# Changes to a nanobody modelled against a bacterial YfcL family protein

The nanobody covered a largely helical surface of a bacterial YfcL family protein, where acidic side chains lay among aromatic ones and loops connected the helical segments. All structures and binding outcomes described here were computed, and none was measured.

Target sequence: MLDPLAARGEAIHKALLAMESECAEVDLFPLGYMIPQVELVLENADYAADDVVAEDFDATFEEWMHHAFAQDSMSVDDRERIGELWTEVRKRAQTTVGA

Starting nanobody: EVQLVESGGGVVQPGRSLRLSCAASGFLLILLTMHWVRQAPGKGLEWIGNIINSRRIKYNPSLKSLVTISRDDSTNTLYLQMNSLRAEDTAIYYCARSKKKVGLKDLDSGPLDYWGKGTLVTVSS

Backbone model:
Amino acid sequence: MLDPLAARGEAIHKALLAMESECAEVDLFPLGYMIPQVELVLENADYAADDVVAEDFDATFEEWMHHAFAQDSMSVDDRERIGELWTEVRKRAQTTVGA
Amino acid sequence: EVQLVESGGGVVQPGRSLRLSCAASGFLLILLTMHWVRQAPGKGLEWIGNIINSRRIKYNPSLKSLVTISRDDSTNTLYLQMNSLRAEDTAIYYCARSKKKVGLKDLDSGPLDYWGKGTLVTVSS
Repeated sequence: MLDPLAARGEAIHKALLAMESECAEVDLFPLGYMIPQVELVLENADYAADDVVAEDFDATFEEWMHHAFAQDSMSVDDRERIGELWTEVRKRAQTTVGA
Repeated sequence: EVQLVESGGGVVQPGRSLRLSCAASGFLLILLTMHWVRQAPGKGLEWIGNIINSRRIKYNPSLKSLVTISRDDSTNTLYLQMNSLRAEDTAIYYCARSKKKVGLKDLDSGPLDYWGKGTLVTVSS
């Protein structure tokens, strides 16, 4: 059975890896932070596949990242750059699925 | 170690409001679907609603106008707000987490895999 939340998360993960392989050095930390967080959410998310939709991954990940930022005392500058890259990766994954 | 501890129950007068809490430990509420269910004396379980994330909260249609589910991720706590309580709302209230489905819907499995101990709400004059 297809899990639409997991499928969205895998598309996000793939897009992040592509962005990391082509990024400037200043983005290595923000992408290097997000990629393991996506992996953790995918590995530990415990949703029934027929109760969720793809956008539930994005909502869950955003809530997870707010939790992680607080736990790690993430700086404002790093939170802002991660947010910008998150917006970009959502577009890459959305265009791939939606187009 | 997974724990769910409900609190906030007690005796309340009809027409009043009450907020129940469900403190989770051993896992994060962010990563799964949580439910509220209740069981009135001598009756079966009644599903109240669930929360998948802050944008996806579902309610039993018969209770939708009376209850609100919310979550505080900073304290890993689930809430049930109940308003305009009536005697028929007397029940033990449980929080429970969803089972990850792997194509099974048999009777022995059920949709929920871990339950709190419950908190008793008695609505009485």

Residues are numbered sequentially along each chain, without an antibody numbering scheme. In the starting model, the binder's first antigen-binding loop, CDR1, reached from target Asp46 to target Trp64 and His67. CDR2 met target residues between Tyr47 and Glu63, and CDR3 lay beside target Asp46. Each mutant was made from the best design at that point, the current lead, and compared with it.

## 1. Ile52Arg and Ser54Asp

In the mutant carrying Ile52Arg and Ser54Asp, predicted recognition of the target was far poorer. In CDR2, Ile52 had rested against target Tyr47 and Asp51, while Ser54 had hydrogen-bonded to target Glu63. The mutant could not be placed reliably. Crowding by arginine or repulsion between aspartate and the target glutamate could have been responsible, and neither change was kept.

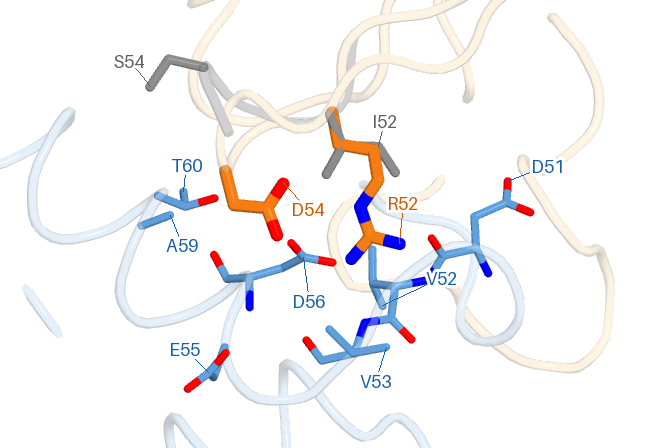
Ile52Arg and Ser54Asp laid onto the earlier pose near target Asp51, Asp56 and Ala59, with old side chains gray, new ones orange and target residues blue. Dashes in these pictures mark polar contacts in a single prediction; some don't hold up in repeat predictions, and the text doesn't count them.

## 2. Gly103Ser

With Gly103Ser, predicted binding improved greatly. This CDR3 glycine had made no consistent contact, and serine only grazed target Ala48 and Asp51. Elsewhere, binder Thr33 gained backbone and side-chain hydrogen bonds to the backbone of target Asp46, and binder Ile52 gained packing against target Val52. Binder Ile30 and Ile52 lost their hydrogen bonds to target Tyr47, as did binder Arg56 to target Asp51. Serine, being less flexible than glycine, may have favored a different seating of the loops. This mutant became the current lead.

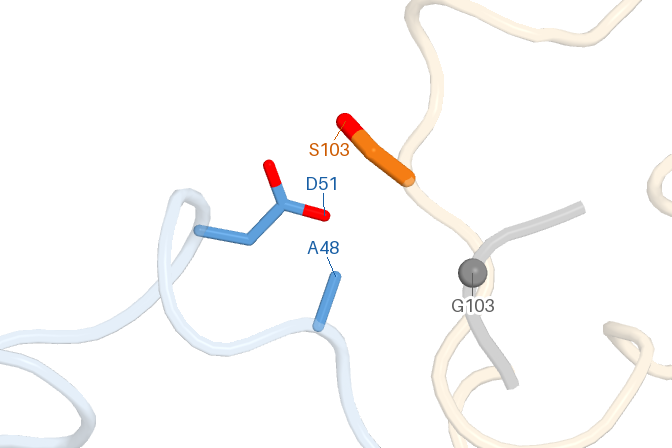
Gly103Ser beside target Ala48 and Asp51, with the old binder laid onto the new pose.

## 3. Asn53Tyr

On this prediction, Asn53Tyr would make binding much weaker. Asn53 in CDR2 had hydrogen-bonded to target Asp56 and Thr60, whereas the mutant gave no dependable binding arrangement. The large ring probably did not fit a site suited to a short polar amide, and asparagine was retained.

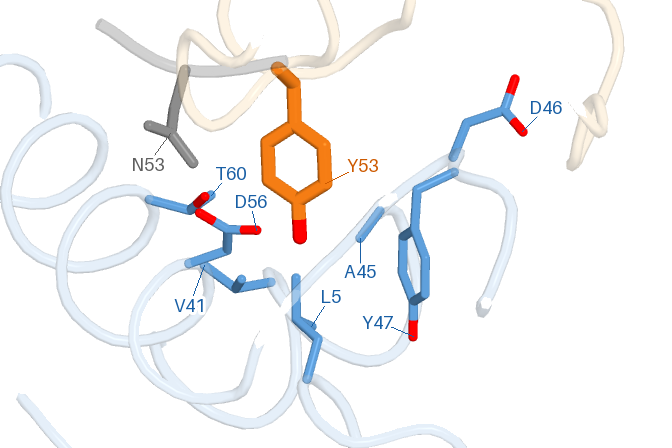
Asn53Tyr with target Tyr47, Asp56 and Thr60 among the surrounding residues.

## 4. Thr33Ser

Thr33Ser left the modelled hold on the target far looser than that of the current lead. In CDR1, serine lay against target Tyr47 but lacked threonine's hydrogen bonds to the backbone of target Asp46. Binder Asn53 also lost its bond to target Thr60. Since serine preserves the hydroxyl, threonine's methyl group may have served to orient the residue. The change was discarded.

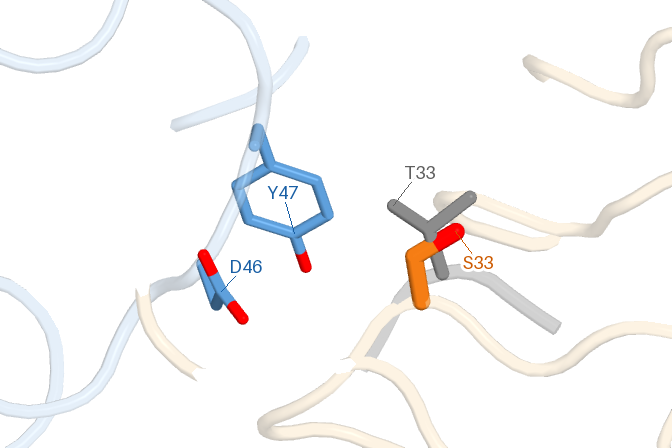
Thr33Ser beside target Asp46 and Tyr47.

## 5. Leu28Phe and Arg56Leu

Together, Leu28Phe and Arg56Leu were a large loss for predicted binding. Leu28 in CDR1 had contacted target Trp64 and His67, and Arg56 in CDR2 had formed a salt bridge with target Asp56. The mutant's position was uncertain. Leucine cannot supply that charge pairing, a plausible cost, although Arg56Leu was never tested alone. The current lead stood.

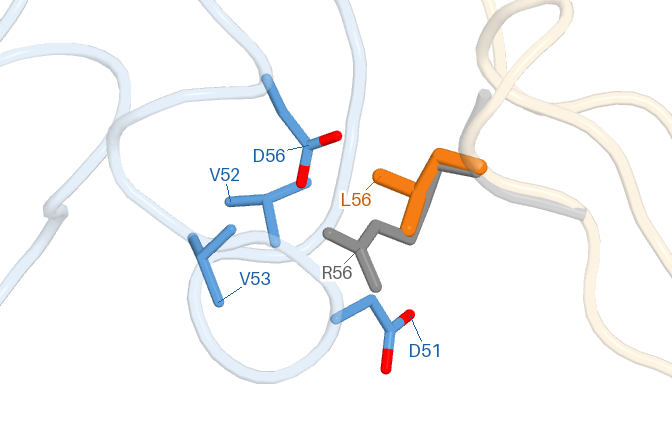
Arg56Leu laid onto the earlier pose near target Asp51, Val52, Val53 and Asp56.

## 6. Asn53Arg and Ser103Asp

After Asn53Arg and Ser103Asp, the binder was expected to hold the target much more loosely than the current lead did. No trustworthy complex emerged. Arginine may have been too long to reproduce the bonds from binder Asn53 to target Asp56 and Thr60, and the new CDR3 aspartate may have repelled target Asp51. These effects could not be separated, and both changes were dropped.

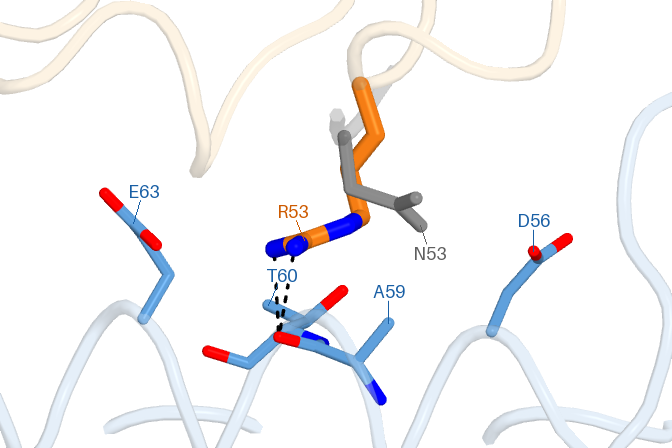
Asn53Arg with target Asp56, Ala59, Thr60 and Glu63.

## 7. Thr33Arg and Asn53Ser

In the Thr33Arg and Asn53Ser mutant, computed recognition was much poorer. Both changes replaced hydrogen-bonding residues, the threonine facing target Asp46 and the asparagine facing target Asp56 and Thr60. Without a reliable model, excess bulk from arginine and insufficient reach from serine remained conjectures. Neither change was carried forward.

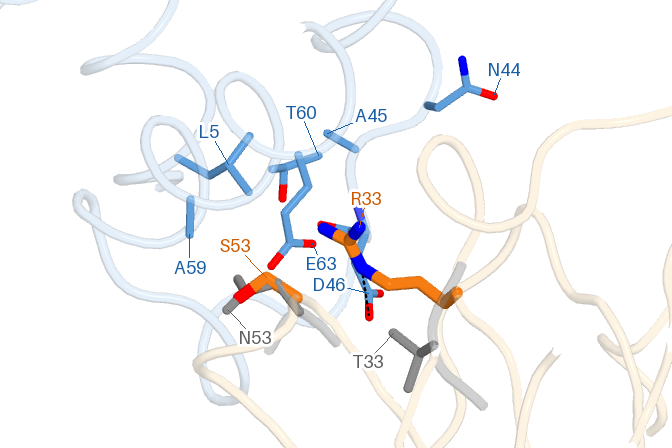
Thr33Arg and Asn53Ser near target Asn44, Asp46, Thr60 and Glu63.

## 8. Leu28Phe

With Leu28Phe alone, predicted binding suffered. Phenylalanine lay against target Trp64 and His67 as leucine had, so the ring found no new partner. Binder Asn53 lost its hydrogen bond to target Thr60, but the local contacts did not explain the decline. The current lead was unchanged.

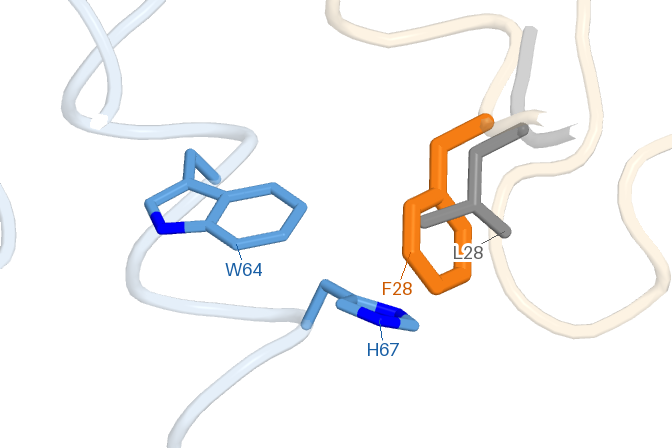
Leu28Phe beside target Trp64 and His67.

## 9. Leu28Phe and Leu32Lys

According to the prediction, Leu28Phe with Leu32Lys would make binding stronger. In CDR1, Leu32 had only brushed target Asp46. Lysine packed against that residue, formed a salt bridge with it and hydrogen-bonded to the backbone of target Asn44. Binder Phe28 again met target Trp64 and His67, while hydrogen bonds from binder Asn53 to target Thr60 and from binder Lys101 to target Asp46 disappeared.

Because Leu28Phe alone had been unfavorable, the gain pointed to lysine, probably through its charge complementing the acidic target loop. Both changes entered the current lead.

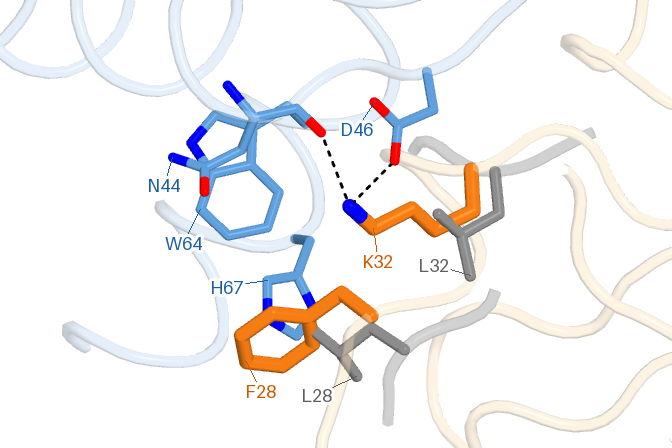
Leu28Phe and Leu32Lys with target Asn44, Asp46, Trp64 and His67.

## 10. Ser98Met

Ser98Met left the predicted hold on the target about as it was. Ser98 in CDR3 had lacked a stable partner, whereas methionine reached target Tyr47 and Ala48. The cost of ordering a long, flexible side chain may have offset this added packing. The change was not adopted.

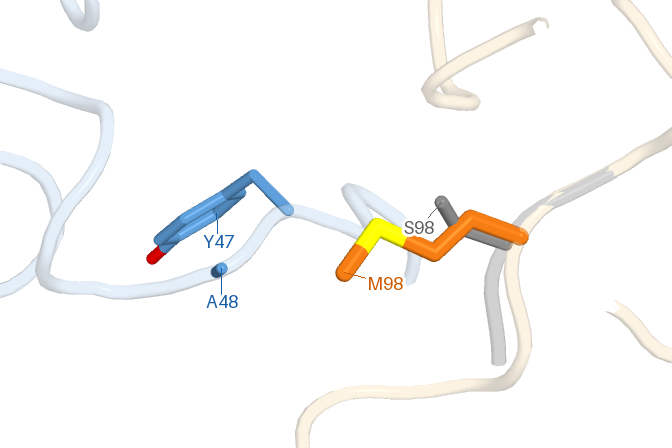
Ser98Met beside target Tyr47 and Ala48.

## 11. Ile30Tyr

Ile30Tyr was a major loss for computed binding. Ile30 in CDR1 had nestled against Glu63, Trp64 and His67 on a target helix, and the mutant had no well-defined placement. A longer, hydroxyl-bearing ring probably fitted this spot poorly, so isoleucine stayed.

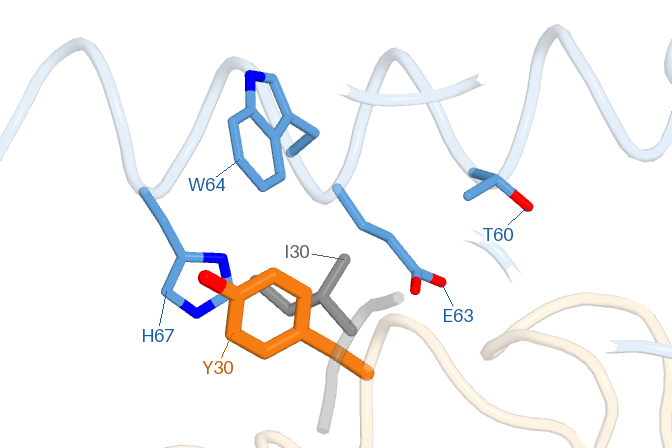
Ile30Tyr with target Thr60, Glu63, Trp64 and His67.

## 12. Phe28Tyr and Asn53Tyr

After Phe28Tyr and Asn53Tyr, the binder was predicted to grip far more loosely than the current lead. Binder Phe28 had contacted target Trp64 and His67, and binder Asn53 had bonded to target Asp56 and rested on target Ala59. The new contacts could not be established. Asn53Tyr had already been very unfavorable alone, leaving the effect of Phe28Tyr unknown. Neither was kept.

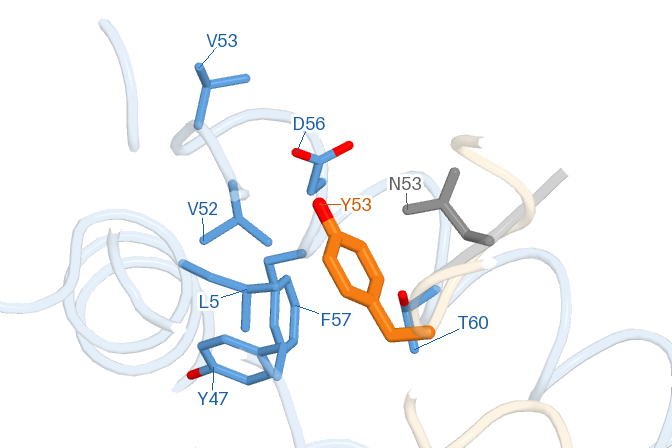
Asn53Tyr laid onto the earlier pose near target Tyr47, Asp56, Phe57 and Thr60.

## 13. Phe28Leu and Lys100Asn

In the mutant combining Phe28Leu and Lys100Asn, modelled recognition was poorer. The restored leucine kept phenylalanine's partners. In CDR3, Lys100 had hydrogen-bonded to the backbone of target Glu43 and leaned on target Asp46, which asparagine scarcely reached. Binder Lys32 also lost its packing and salt bridge with target Asp46, although binder Asn53 and Lys101 regained their earlier hydrogen bonds. Reduced positive charge near the acidic loop was a plausible but unisolated cause. The current lead stood.

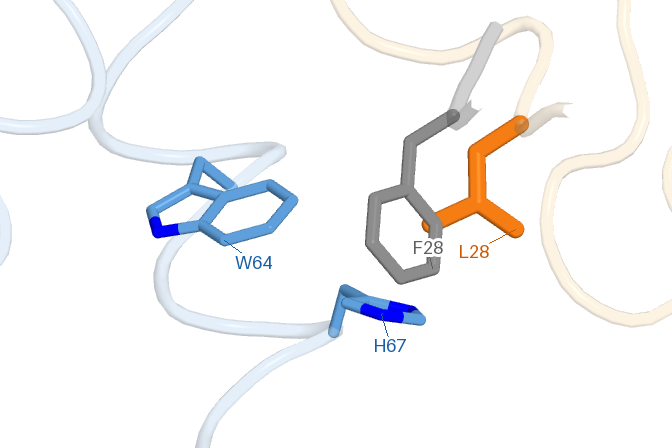
Phe28Leu beside target Trp64 and His67.

## 14. Ile52Trp

With Ile52Trp, predicted binding suffered severely. Binder Ile52 had fitted against target Tyr47, Asp51 and Val52, and the mutant could not be positioned with confidence. The indole ring probably mismatched the shape of this site, and the change was rejected.

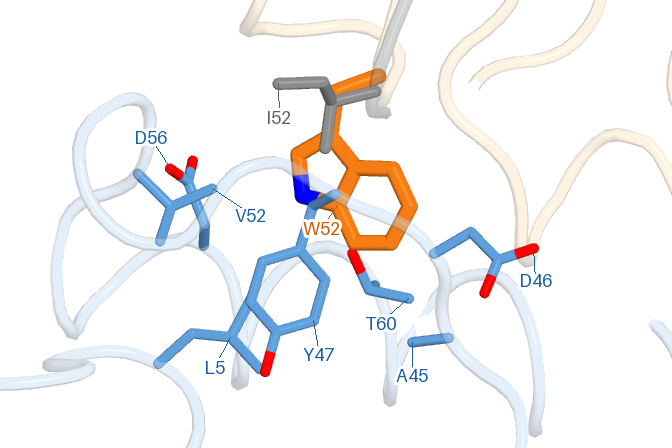
Ile52Trp near target Asp46, Tyr47, Val52 and Asp56.

## 15. Ile52Leu

As predicted here, Ile52Leu would make binding far weaker. No reliable arrangement replaced isoleucine's packing against target Tyr47, Asp51 and Val52. Leucine has the same size and similar hydrophobicity but branches farther from the backbone, which suggested that shape mattered as well as bulk. Isoleucine was retained.

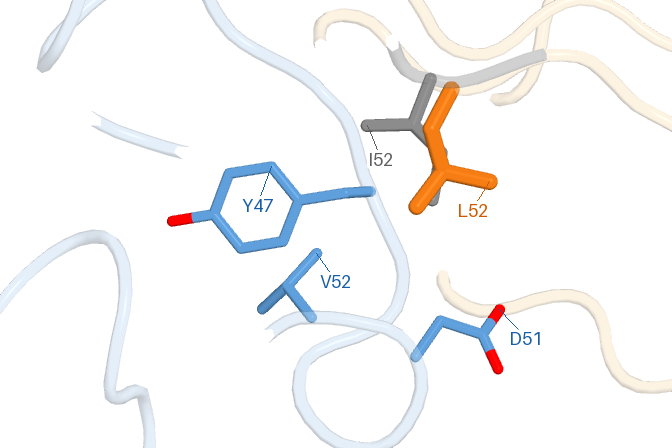
Ile52Leu with target Tyr47, Asp51 and Val52.

## 16. Lys32Asn

Lys32Asn left the computed hold looser than that of the current lead. Asparagine made only marginal contact with target Asp46, losing the salt bridge and the hydrogen bond to target Asn44. This supported the inference that lysine contributed reach and charge beyond simple polarity, and lysine stayed.

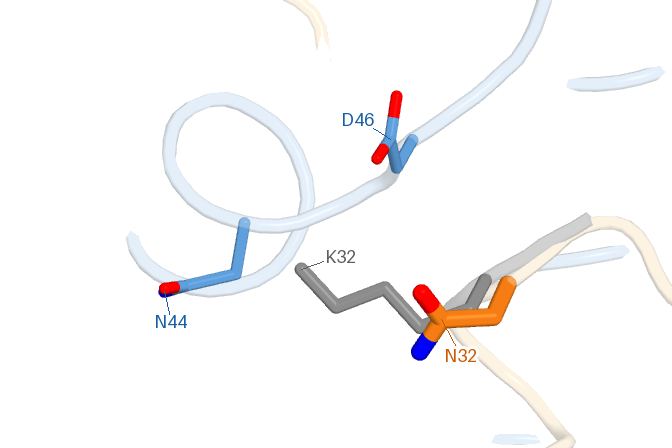
Lys32Asn beside target Asn44 and Asp46.

## 17. Lys101Gly

Lys101Gly was a gain for predicted binding. In CDR3, Lys101 had formed a salt bridge with target Asp3 and lain against target Tyr47. Glycine gave up these contacts and made a backbone-to-backbone hydrogen bond with target Tyr47. Its small size and flexibility may have let the main chains approach more closely. This mutant became the current lead.

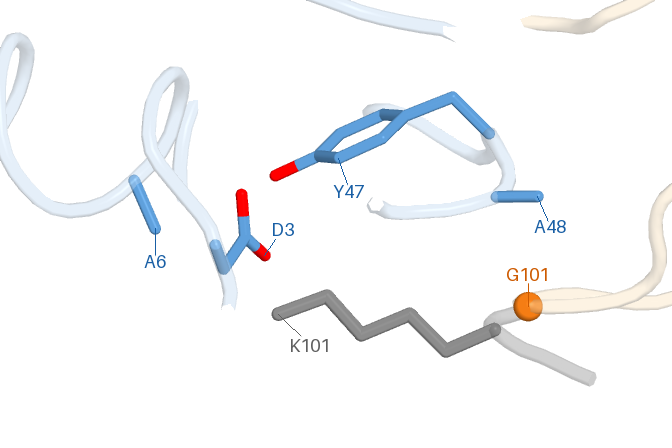
Lys101Gly with target Asp3, Ala6, Tyr47 and Ala48.

## 18. Leu31Val

After Leu31Val, the binder was expected to hold on more loosely than the current lead did. In CDR1, valine preserved leucine's backbone bond to target Asp46 and its contact with target Trp64, and added packing against target Asn44 and Ala45. These contacts did not account for the decline. Leucine was retained.

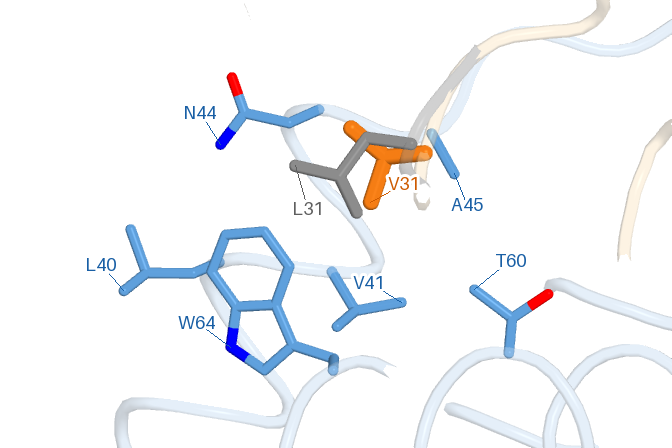
Leu31Val near target Val41, Asn44, Ala45 and Trp64.

## Final design

The best design overall was mutant 17, which carried Leu28Phe, Leu32Lys, Lys101Gly and Gly103Ser. Its predicted binding was far better than that of the starting nanobody, and its interface was modelled with confidence.

Final sequence: EVQLVESGGGVVQPGRSLRLSCAASGFFLILKTMHWVRQAPGKGLEWIGNIINSRRIKYNPSLKSLVTISRDDSTNTLYLQMNSLRAEDTAIYYCARSKKGVSLKDLDSGPLDYWGKGTLVTVSS

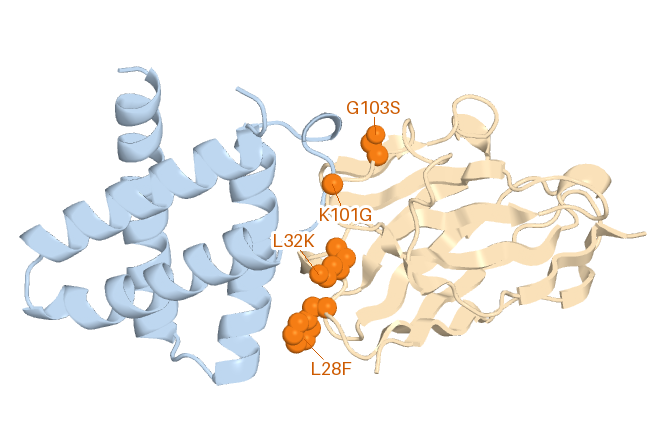
The final complex, with the target pale blue, the binder pale orange and side chains that differ from the start shown as orange spheres.

## What the predictions favored

Along the target loop containing Asp46 and Tyr47, the predictions favored backbone pairing through binder Leu31, Thr33 and Gly101. A long, positive side chain at binder position 32 complemented target Asp46, with binder Lys100 alongside. Serine was preferred to glycine at binder position 103, apparently for an indirect effect on the interface.

Nonpolar contacts appeared to depend on shape. Isoleucine was favored at binder position 30, against target Trp64 and His67, and at position 52, against target Asp51 and Val52. Either leucine or phenylalanine supplied packing at binder position 28, with no evidence that phenylalanine itself helped. On the acidic helical face, the favored designs kept a short amide at binder position 53 and a positive arginine at 56 facing target Asp56, with binder Ser54 and framework Arg71 engaging target Glu63.

The predictions argued against bulky aromatics at binder positions 30, 52 and 53, and against even the conservative changes Thr33Ser, Ile52Leu and Leu31Val. New aspartates near this acidic surface were also suspect, although they were tested only in pairs of changes. Positive charge was favored selectively: lysine was preferred at binder position 32, but at position 101 the preference was for a glycine that paired with the target backbone.